Engineer: The nanobody covers a surface of loops, strand residues and short stretches of helix on a TnsA-like heteromeric transposase endonuclease subunit from Frankiaceae.

Target: MSRHSTRRLKIRYVEAGGVDRLVLAEEAGSVAFESCRPVRVIPAYHGQRHTPGWYWSATTGGLLAYESFLERQWLTLLDFDAPVTAIATQALELHGTDVAGDWRHVPDIFTRRADGSVLIVDVKNPRRRHDPRVVQQTERTATACDRIGWAYEMVTVPPPQRYANVAWLAGYRRPLRATSRLTASITTQAATQTTVAELAAATGAPELARPVIFHLLWCQQLVCDLDTPLSERTVVRGR

Starting nanobody: EVQLVESGGGVVQPGGSLRLSCVASRITSSPILAAWYRQTPGNQRDWLATITPNGREYYADSVKGRFTVSRDNAKNTVYLQMNSLRPEDTALYYCRDISRNYWGQGTLVTVSS

Predicted structure:
Amino acid sequence: MSRHSTRRLKIRYVEAGGVDRLVLAEEAGSVAFESCRPVRVIPAYHGQRHTPGWYWSATTGGLLAYESFLERQWLTLLDFDAPVTAIATQALELHGTDVAGDWRHVPDIFTRRADGSVLIVDVKNPRRRHDPRVVQQTERTATACDRIGWAYEMVTVPPPQRYANVAWLAGYRRPLRATSRLTASITTQAATQTTVAELAAATGAPELARPVIFHLLWCQQLVCDLDTPLSERTVVRGR
Amino acid sequence: EVQLVESGGGVVQPGGSLRLSCVASRITSSPILAAWYRQTPGNQRDWLATITPNGREYYADSVKGRFTVSRDNAKNTVYLQMNSLRPEDTALYYCRDISRNYWGQGTLVTVSS
């Protein structure tokens, strides 16, 4: 048998209505995985997950489940990432075969970008990134994604300063109401480079303006350097 | 399966406006993740704008400020409002269900004096 396996790559997913599907990888391009239910079914009384939780995503307008704090960090970063238009967790299960045998894997995060392309993200504890089983699973997943036409990344700890800034901005990710005048004023005044403090003061209502400024930074209608600590002196400009 | 039909194309003078419509004729449980593209002869289809089911809008730099994507979920329709049209906007305009990779047949926009 050739190293180019003759076994078909398959994808299992659960439709929004609850119907379990198993399809050939060639059919992946016509499935809206971002609208699917998570493929794992966890019993209510013994589905113990380490640090499980829910992350409200501004991108999707809804809740995403996560199973670790590291996963939540990457959900926050992907939710901030400008080209990402959809995010789903545990949206599909890959079924593959290679020379080492049959395998299955549920990737942690499915993302769709504005141009329709897909990025699959697996989040791994940094202490385990060189574990032979993790390396094998990463290679299997990367090969499957490449065959489908999806990008794939295995990630560990995000850059700490960037994450700290994005996590702080995430507190402002919810849509604002009744702030259109402040938004217009801020956007106009930020056409030239200025600081957060100067921009807030220029509105005449700095305490009301600051949440709007941070929301616009989250939405990337304003931009700044996220690799240094965010502060009142942070330089911002209109996108 | 989603079927997409574009309409609203036509001939317009430079500086003019057009509104394109894309009707999704088979209803799914949720609105589609929709995008607009355009294509000139001999070139690849260029992405222009995307609108998510919950109404978030994304734009290519080339059309930002001039084009607006919107949706009316009650009518299963996505719109592209094109303002300040230029001769280089002349193209065949396509609607796409990004998630399922379905394309409409396109609607022609011609910008000329």
């Amino acid at each position: 048998m050739s190293r180019h396996s003759t076994r078909r790559l398959k994808i299992r997913y659960v439709e929004a209505g609850g119907v379990d599907r198993l399809v050939l990888a060639e059919e992946a391009g016509s499935v809206a995985f971002e609208s699917c239910r998570p493929v794992r079914v966890i019993p209510a009384y013994h589905g113990q997950r380490h640090t499980p939780g829910w992350y409200w995503s501004a991108t999707t307008g809804g809740l995403l489940a996560y199973e670790s704090f590291l996963e939540r960090q990457w959900l926050t970063l992907l939710d901030f990432d400008a080209p990402v238009t959809a995010i789903a967790t545990q949206a599909l299960e890959l079924h593959g075969t290679d020379v080492a045998g049959d395998w299955r894997h549920v990737p942690d995060i499915f993302t769709r970008r504005a141009d329709g392309s897909v990025l699959i993200v697996d989040v791994k504890n940094p202490r385990r990134r060189h574990d032979p089983r993790v390396v094998q699973q990463t290679e299997r997943t990367a090969t499957a994604c490449d065959r489908i036409g999806w990008a794939y990344e295995m990630v560990t700890v995000p850059p700490p300063q960037r994450y700290a800034n994005v996590a702080w901005l995430a507190g402002y990710r919810r849509p604002l109401r009744a702030t259109s005048r402040l938004t217009a004023s801020i956007t106009t005044q930020a056409a030239t480079q200025t600081t957060v403090a100067e921009l807030a003061a220029a509105t005449g209502a700095p305490e009301l303006a600051r949440p709007v400024i941070f929301h616009l930074l989250w939405c990337q209608q304003l931009v700044c350097d996220l690799d240094t600590p965010l502060s009142e002196r942070t330089v911002v400009r209109g996108r | 399966e989603v079927q997409l039909v574009e309409s609203g194309g036509g001939v317009v003078q430079p500086g003019g406006s057009l509104r394109l419509s894309c009707v999704a004729s088979r209803i799914t449980s949720s609105p589609i993740l929709a995008a607009w593209y355009r294509q000139t002869p001999g070139n690849q289809r260029d992405w222009l704008a995307t609108i998510t089911p919950n109404g978030r809008e994304y734009y290519a730099d080339s059309v930002k400020g001039r084009f607006t994507v919107s949706r009316d979920n009650a009518k299963n329709t996505v719109y592209l409002q094109m303002n300040s049209l230029r001769p280089e906007d002349t193209a065949l305009y396509y609607c796409r269900d990004i998630s399922r990779n379905y394309w409409g047949q396109g609607t022609l926009v011609t910008v000329s004096s």

Numbering is sequential along each chain, without an antibody scheme. How do they meet?

Analyst: The binder's CDR3 lies against target S30, A32, E34, R112 and G116, and its CDR2 against A58 to T60, V84 and T85. Binder Y37, W47, T50 and R96 hydrogen-bond to the target backbone at A114 or D115. All structures and binding outcomes here are computer predictions, not measurements.

Engineer: What happens with S99Y and R100L in CDR3?

Analyst: The modelled interaction gets much weaker. In the parent, the best design so far, S99 hydrogen-bonds to target E34 and touches A32, while R100 rests on S30 and A32. The variant has no reliable placement, and neither edit can be blamed alone.

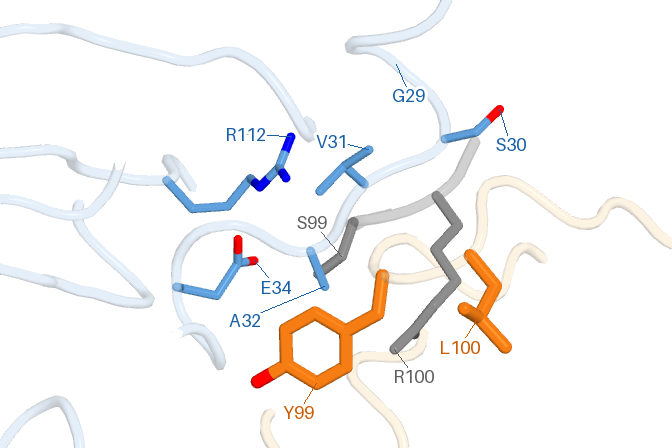
S99Y and R100L near target S30, A32 and E34, with old side chains gray, new ones orange and target residues blue. The close-ups each come from a single predicted structure, whose polar contacts are dashed; some don't hold up in repeat predictions, and the text doesn't count them.

Engineer: And S99I by itself?

Analyst: Predicted binding is again far weaker, with the nanobody's position uncertain. Isoleucine has no hydroxyl to offer target E34, and its branched bulk may crowd A32.

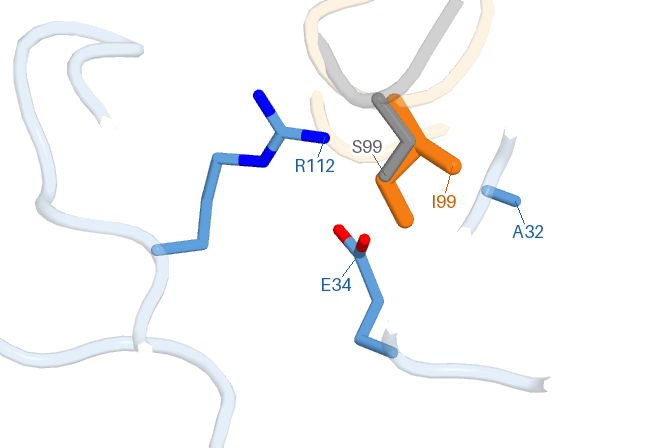
S99I beside target A32, E34 and R112.

Engineer: What about S99A?

Analyst: The modelled interaction weakens, plainly but less severely. Alanine still touches target A32 but loses the E34 bond, and some CDR2 contacts shift. A small residue apparently fits, while serine's hydroxyl adds something useful.

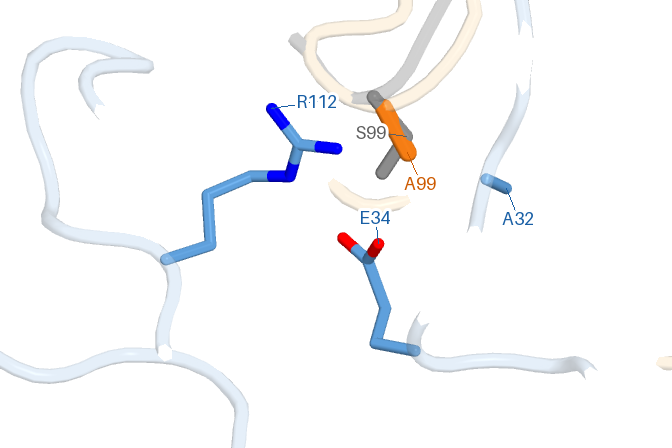
S99A with target A32, E34 and R112.

Engineer: How does S99N fare?

Analyst: It greatly weakens the modelled interaction and leaves no trustworthy pose. Asparagine could donate a hydrogen bond to target E34, so polarity alone seems insufficient. Size and reach probably matter too.

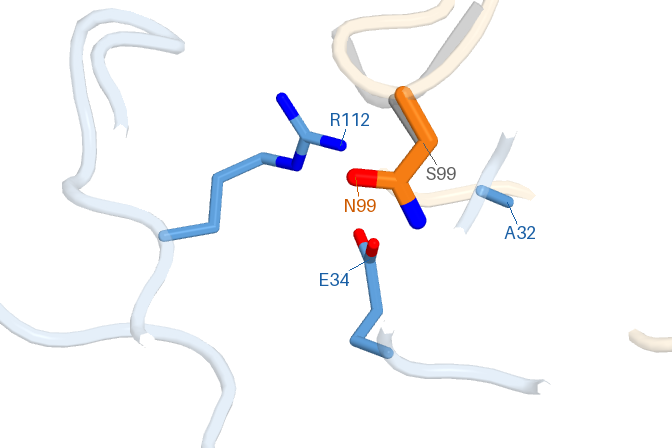
S99N, laid onto the parent's pose, near target A32, E34 and R112.

Engineer: In CDR2, what do T52D and R56K do?

Analyst: The modelled interaction stays about level, so the parent is kept. T52 only grazes target T85, whereas R56 bonds to the A58 backbone and lies against A58 and T59. Neither replacement holds a steady contact, and binder Y58 loses its bond to the V84 backbone. These contacts may be dispensable.

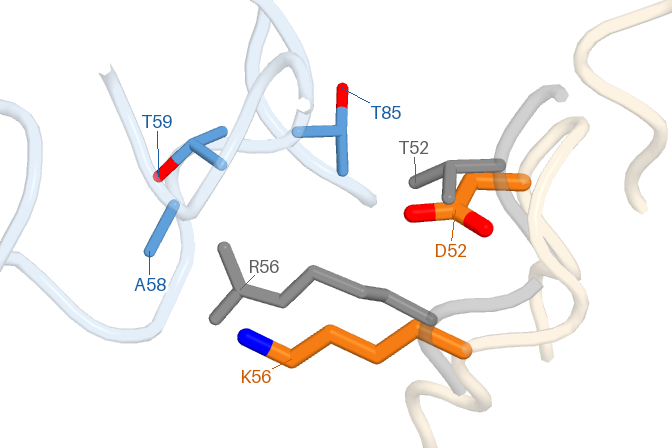
T52D and R56K near target A58, T59 and T85.

Engineer: What about I98Q in CDR3?

Analyst: The modelled interaction gets stronger, making this design the parent. Isoleucine rests against target R112 and G116. Glutamine keeps the G116 contact and bonds to the A114 backbone, while its own backbone bonds to R112. An amide plausibly suits this loop's exposed backbone.

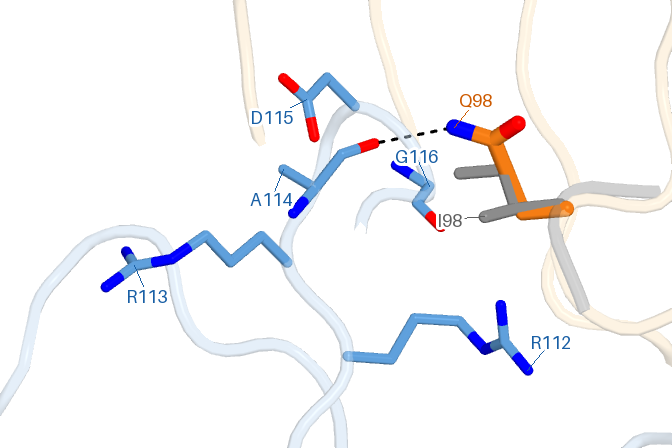
I98Q beside target R112 through G116.

Engineer: Then R56Q with Q98K?

Analyst: Together they make the modelled interaction much weaker. The parent's R56 bonds to the target's T59 backbone and Q98 to A114, but the variant cannot be placed with confidence. Lysine might be repelled by target R112, though the pair doesn't isolate that.

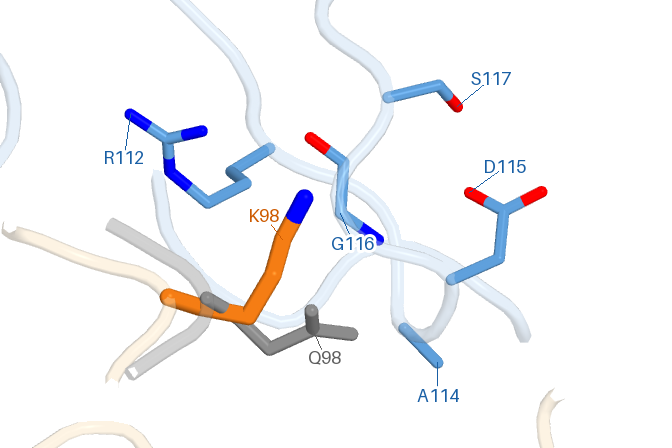
Q98K, laid onto the parent's pose, near target R112, A114, D115 and G116.

Engineer: And Y58I with R100N?

Analyst: Predicted strength hardly changes, and the parent stays. Isoleucine keeps tyrosine's contact with target A114 but gives up T85 and the V84 backbone bond. Asparagine only skims the S30 and A32 patch where arginine rests. Binder Q98 also loses contacts, while L33 and T52 settle against T85, perhaps compensating.

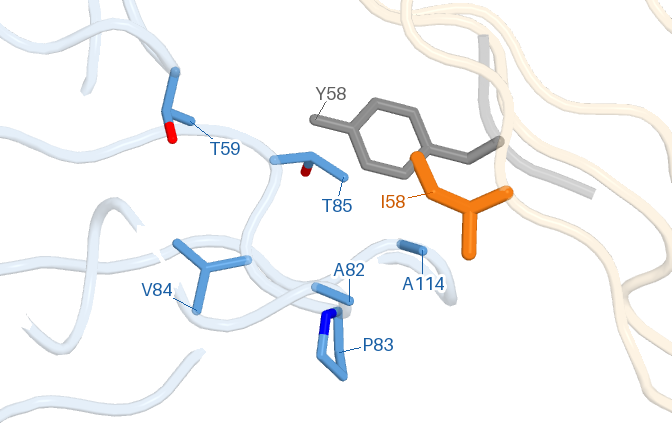
Y58I near target V84, T85 and A114.

Engineer: What does L33Q do in CDR1?

Analyst: It strengthens the modelled interaction and is carried forward. Leucine simply leans on target R112. Glutamine retains that contact and hydrogen-bonds to T85 and the R113 backbone, probably satisfying polar groups that leucine cannot. Binder Q98 also gains a bond to the D115 backbone, while R100 loosens from A32.

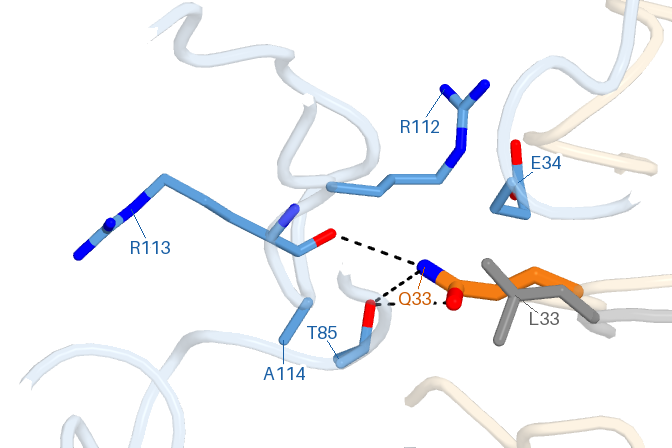
L33Q among target E34, T85, R112 and R113.

Engineer: How about R100H and N101F in CDR3?

Analyst: The modelled interaction becomes far weaker, with no dependable pose. Parent R100 only brushes target G29, S30 and A32, and N101 brushes G29, so lost contacts explain little. The rings might disturb the loop's shape.

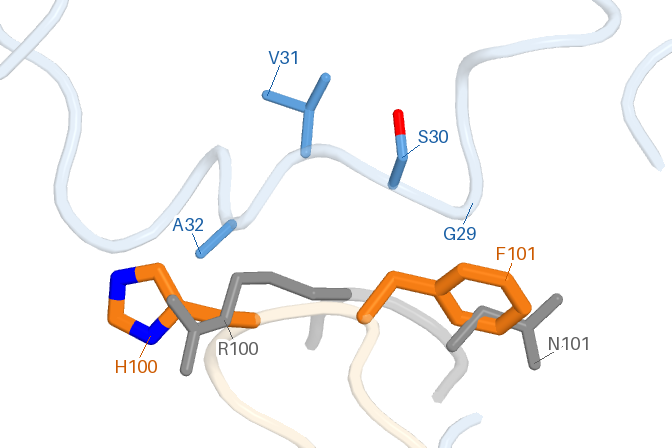
R100H and N101F near target G29 through A32.

Engineer: And Q33E with R56Y?

Analyst: This pair sharply weakens the modelled interaction. Glutamate keeps the bond to target T85, but loses the R112 and R113 contacts and puts a negative charge near E34. Tyrosine bonds to the A58 backbone and lies against T59, both of which arginine only grazes. Binder Q98 loses its D115 and G116 contacts. Repulsion is a plausible cause, though not isolated.

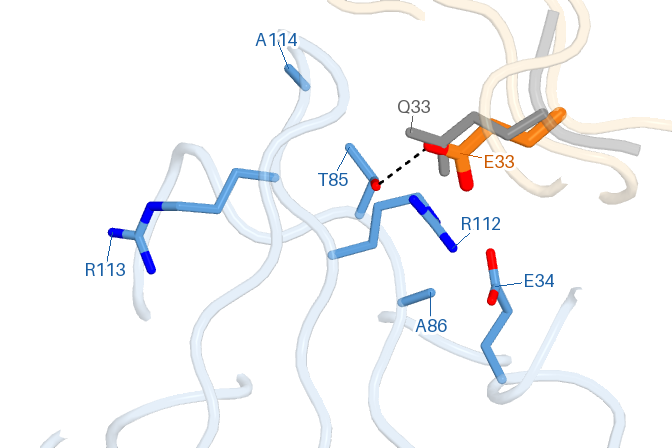
Q33E near target E34, T85, R112 and R113.

Engineer: What follows from S99D and R100D?

Analyst: A much weaker modelled interaction, without a credible binding position. The edits remove serine's bond to target E34 and arginine's light touch around A32. Added negative charge near E34 could hurt, but replacing S99 is costly even with neutral residues.

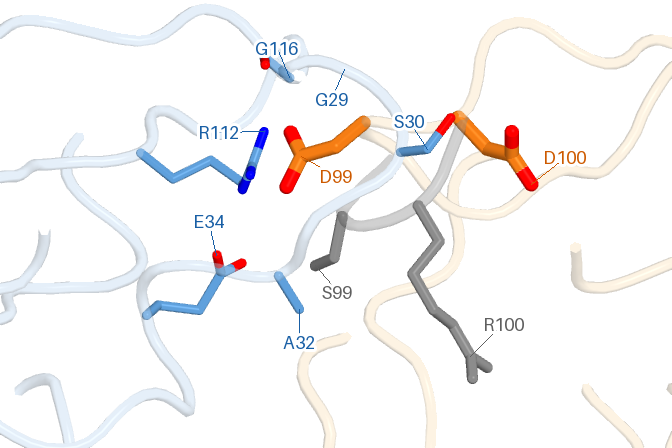
S99D and R100D, laid onto the parent's pose, near target S30, A32 and E34.

Engineer: What does R100Y do alone?

Analyst: The modelled interaction is plainly weaker. Tyrosine lies more firmly against target A32 than arginine does, but binder Q33 loses its contact with R112. Gaining contact here may unsettle the binder elsewhere.

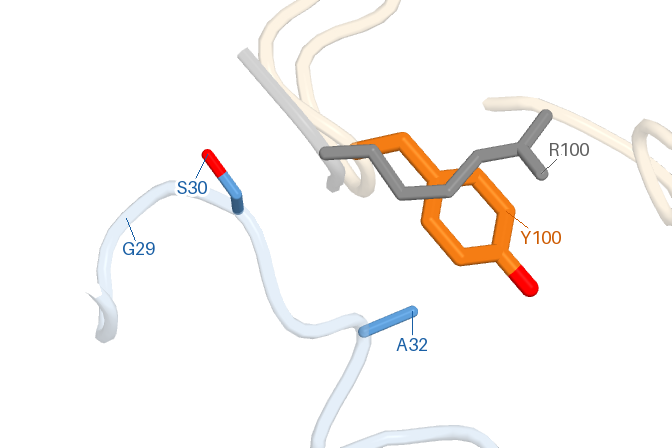
R100Y beside target G29, S30 and A32.

Engineer: And Y58V with Q98I?

Analyst: The modelled interaction grows stronger, and this design becomes the parent. Valine keeps tyrosine's contact with target A114 but leaves T85. The restored isoleucine gives up glutamine's bonds to the A114 and D115 backbone and rests on R112 and G116, keeping the backbone bond to R112. Binder Q33 trades its R112 and R113 contacts for a bond to E34, and R56 reaches A82. Neither edit earns separate credit, but glutamine at 98 appears unnecessary in this setting.

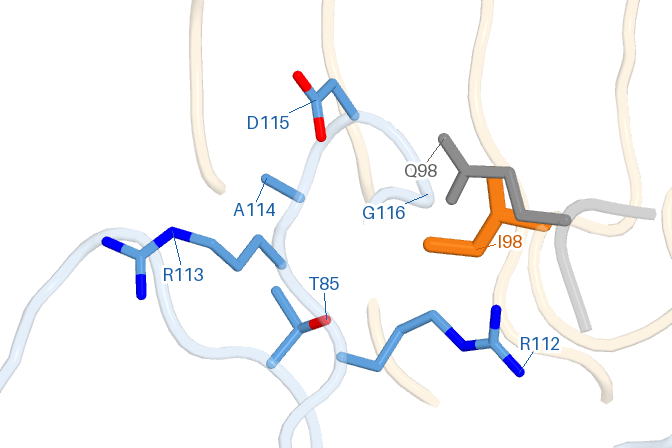
Q98I beside target T85 and R112 through G116.

Engineer: Which design is best overall?

Analyst: That one, which differs from the start by L33Q and Y58V. Its modelled interaction is far stronger than the starting design's, and its interface is confidently predicted.

Final nanobody: EVQLVESGGGVVQPGGSLRLSCVASRITSSPIQAAWYRQTPGNQRDWLATITPNGREVYADSVKGRFTVSRDNAKNTVYLQMNSLRPEDTALYYCRDISRNYWGQGTLVTVSS

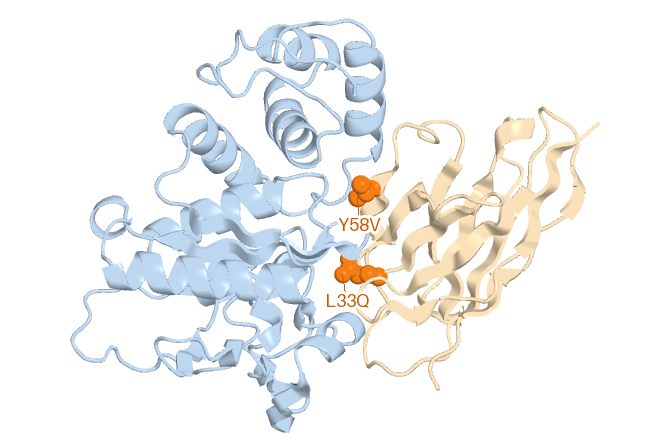
The final complex, target pale blue and binder pale orange, with side chains that differ from the start as orange spheres.

Engineer: What does this target want from a binder?

Analyst: The predictions favor small, hydroxyl-bearing serine at binder position 99, facing target A32 and E34, and a neutral amide at 33, bonding to T85 and E34. Position 98 takes glutamine or isoleucine against R112 and G116, depending on the surrounding residues. At 58, valine suffices to cover A114. Binder Y37, W47, T50 and R96 hold the A114 and D115 backbone in both the starting and final designs, though no edit tests them.

The predictions argue against replacing S99 or putting tyrosine at 100. More tentatively, since the evidence comes from paired edits, they disfavor acidic side chains near target E34, lysine at 98, and ring-bearing residues at 100 and 101 together.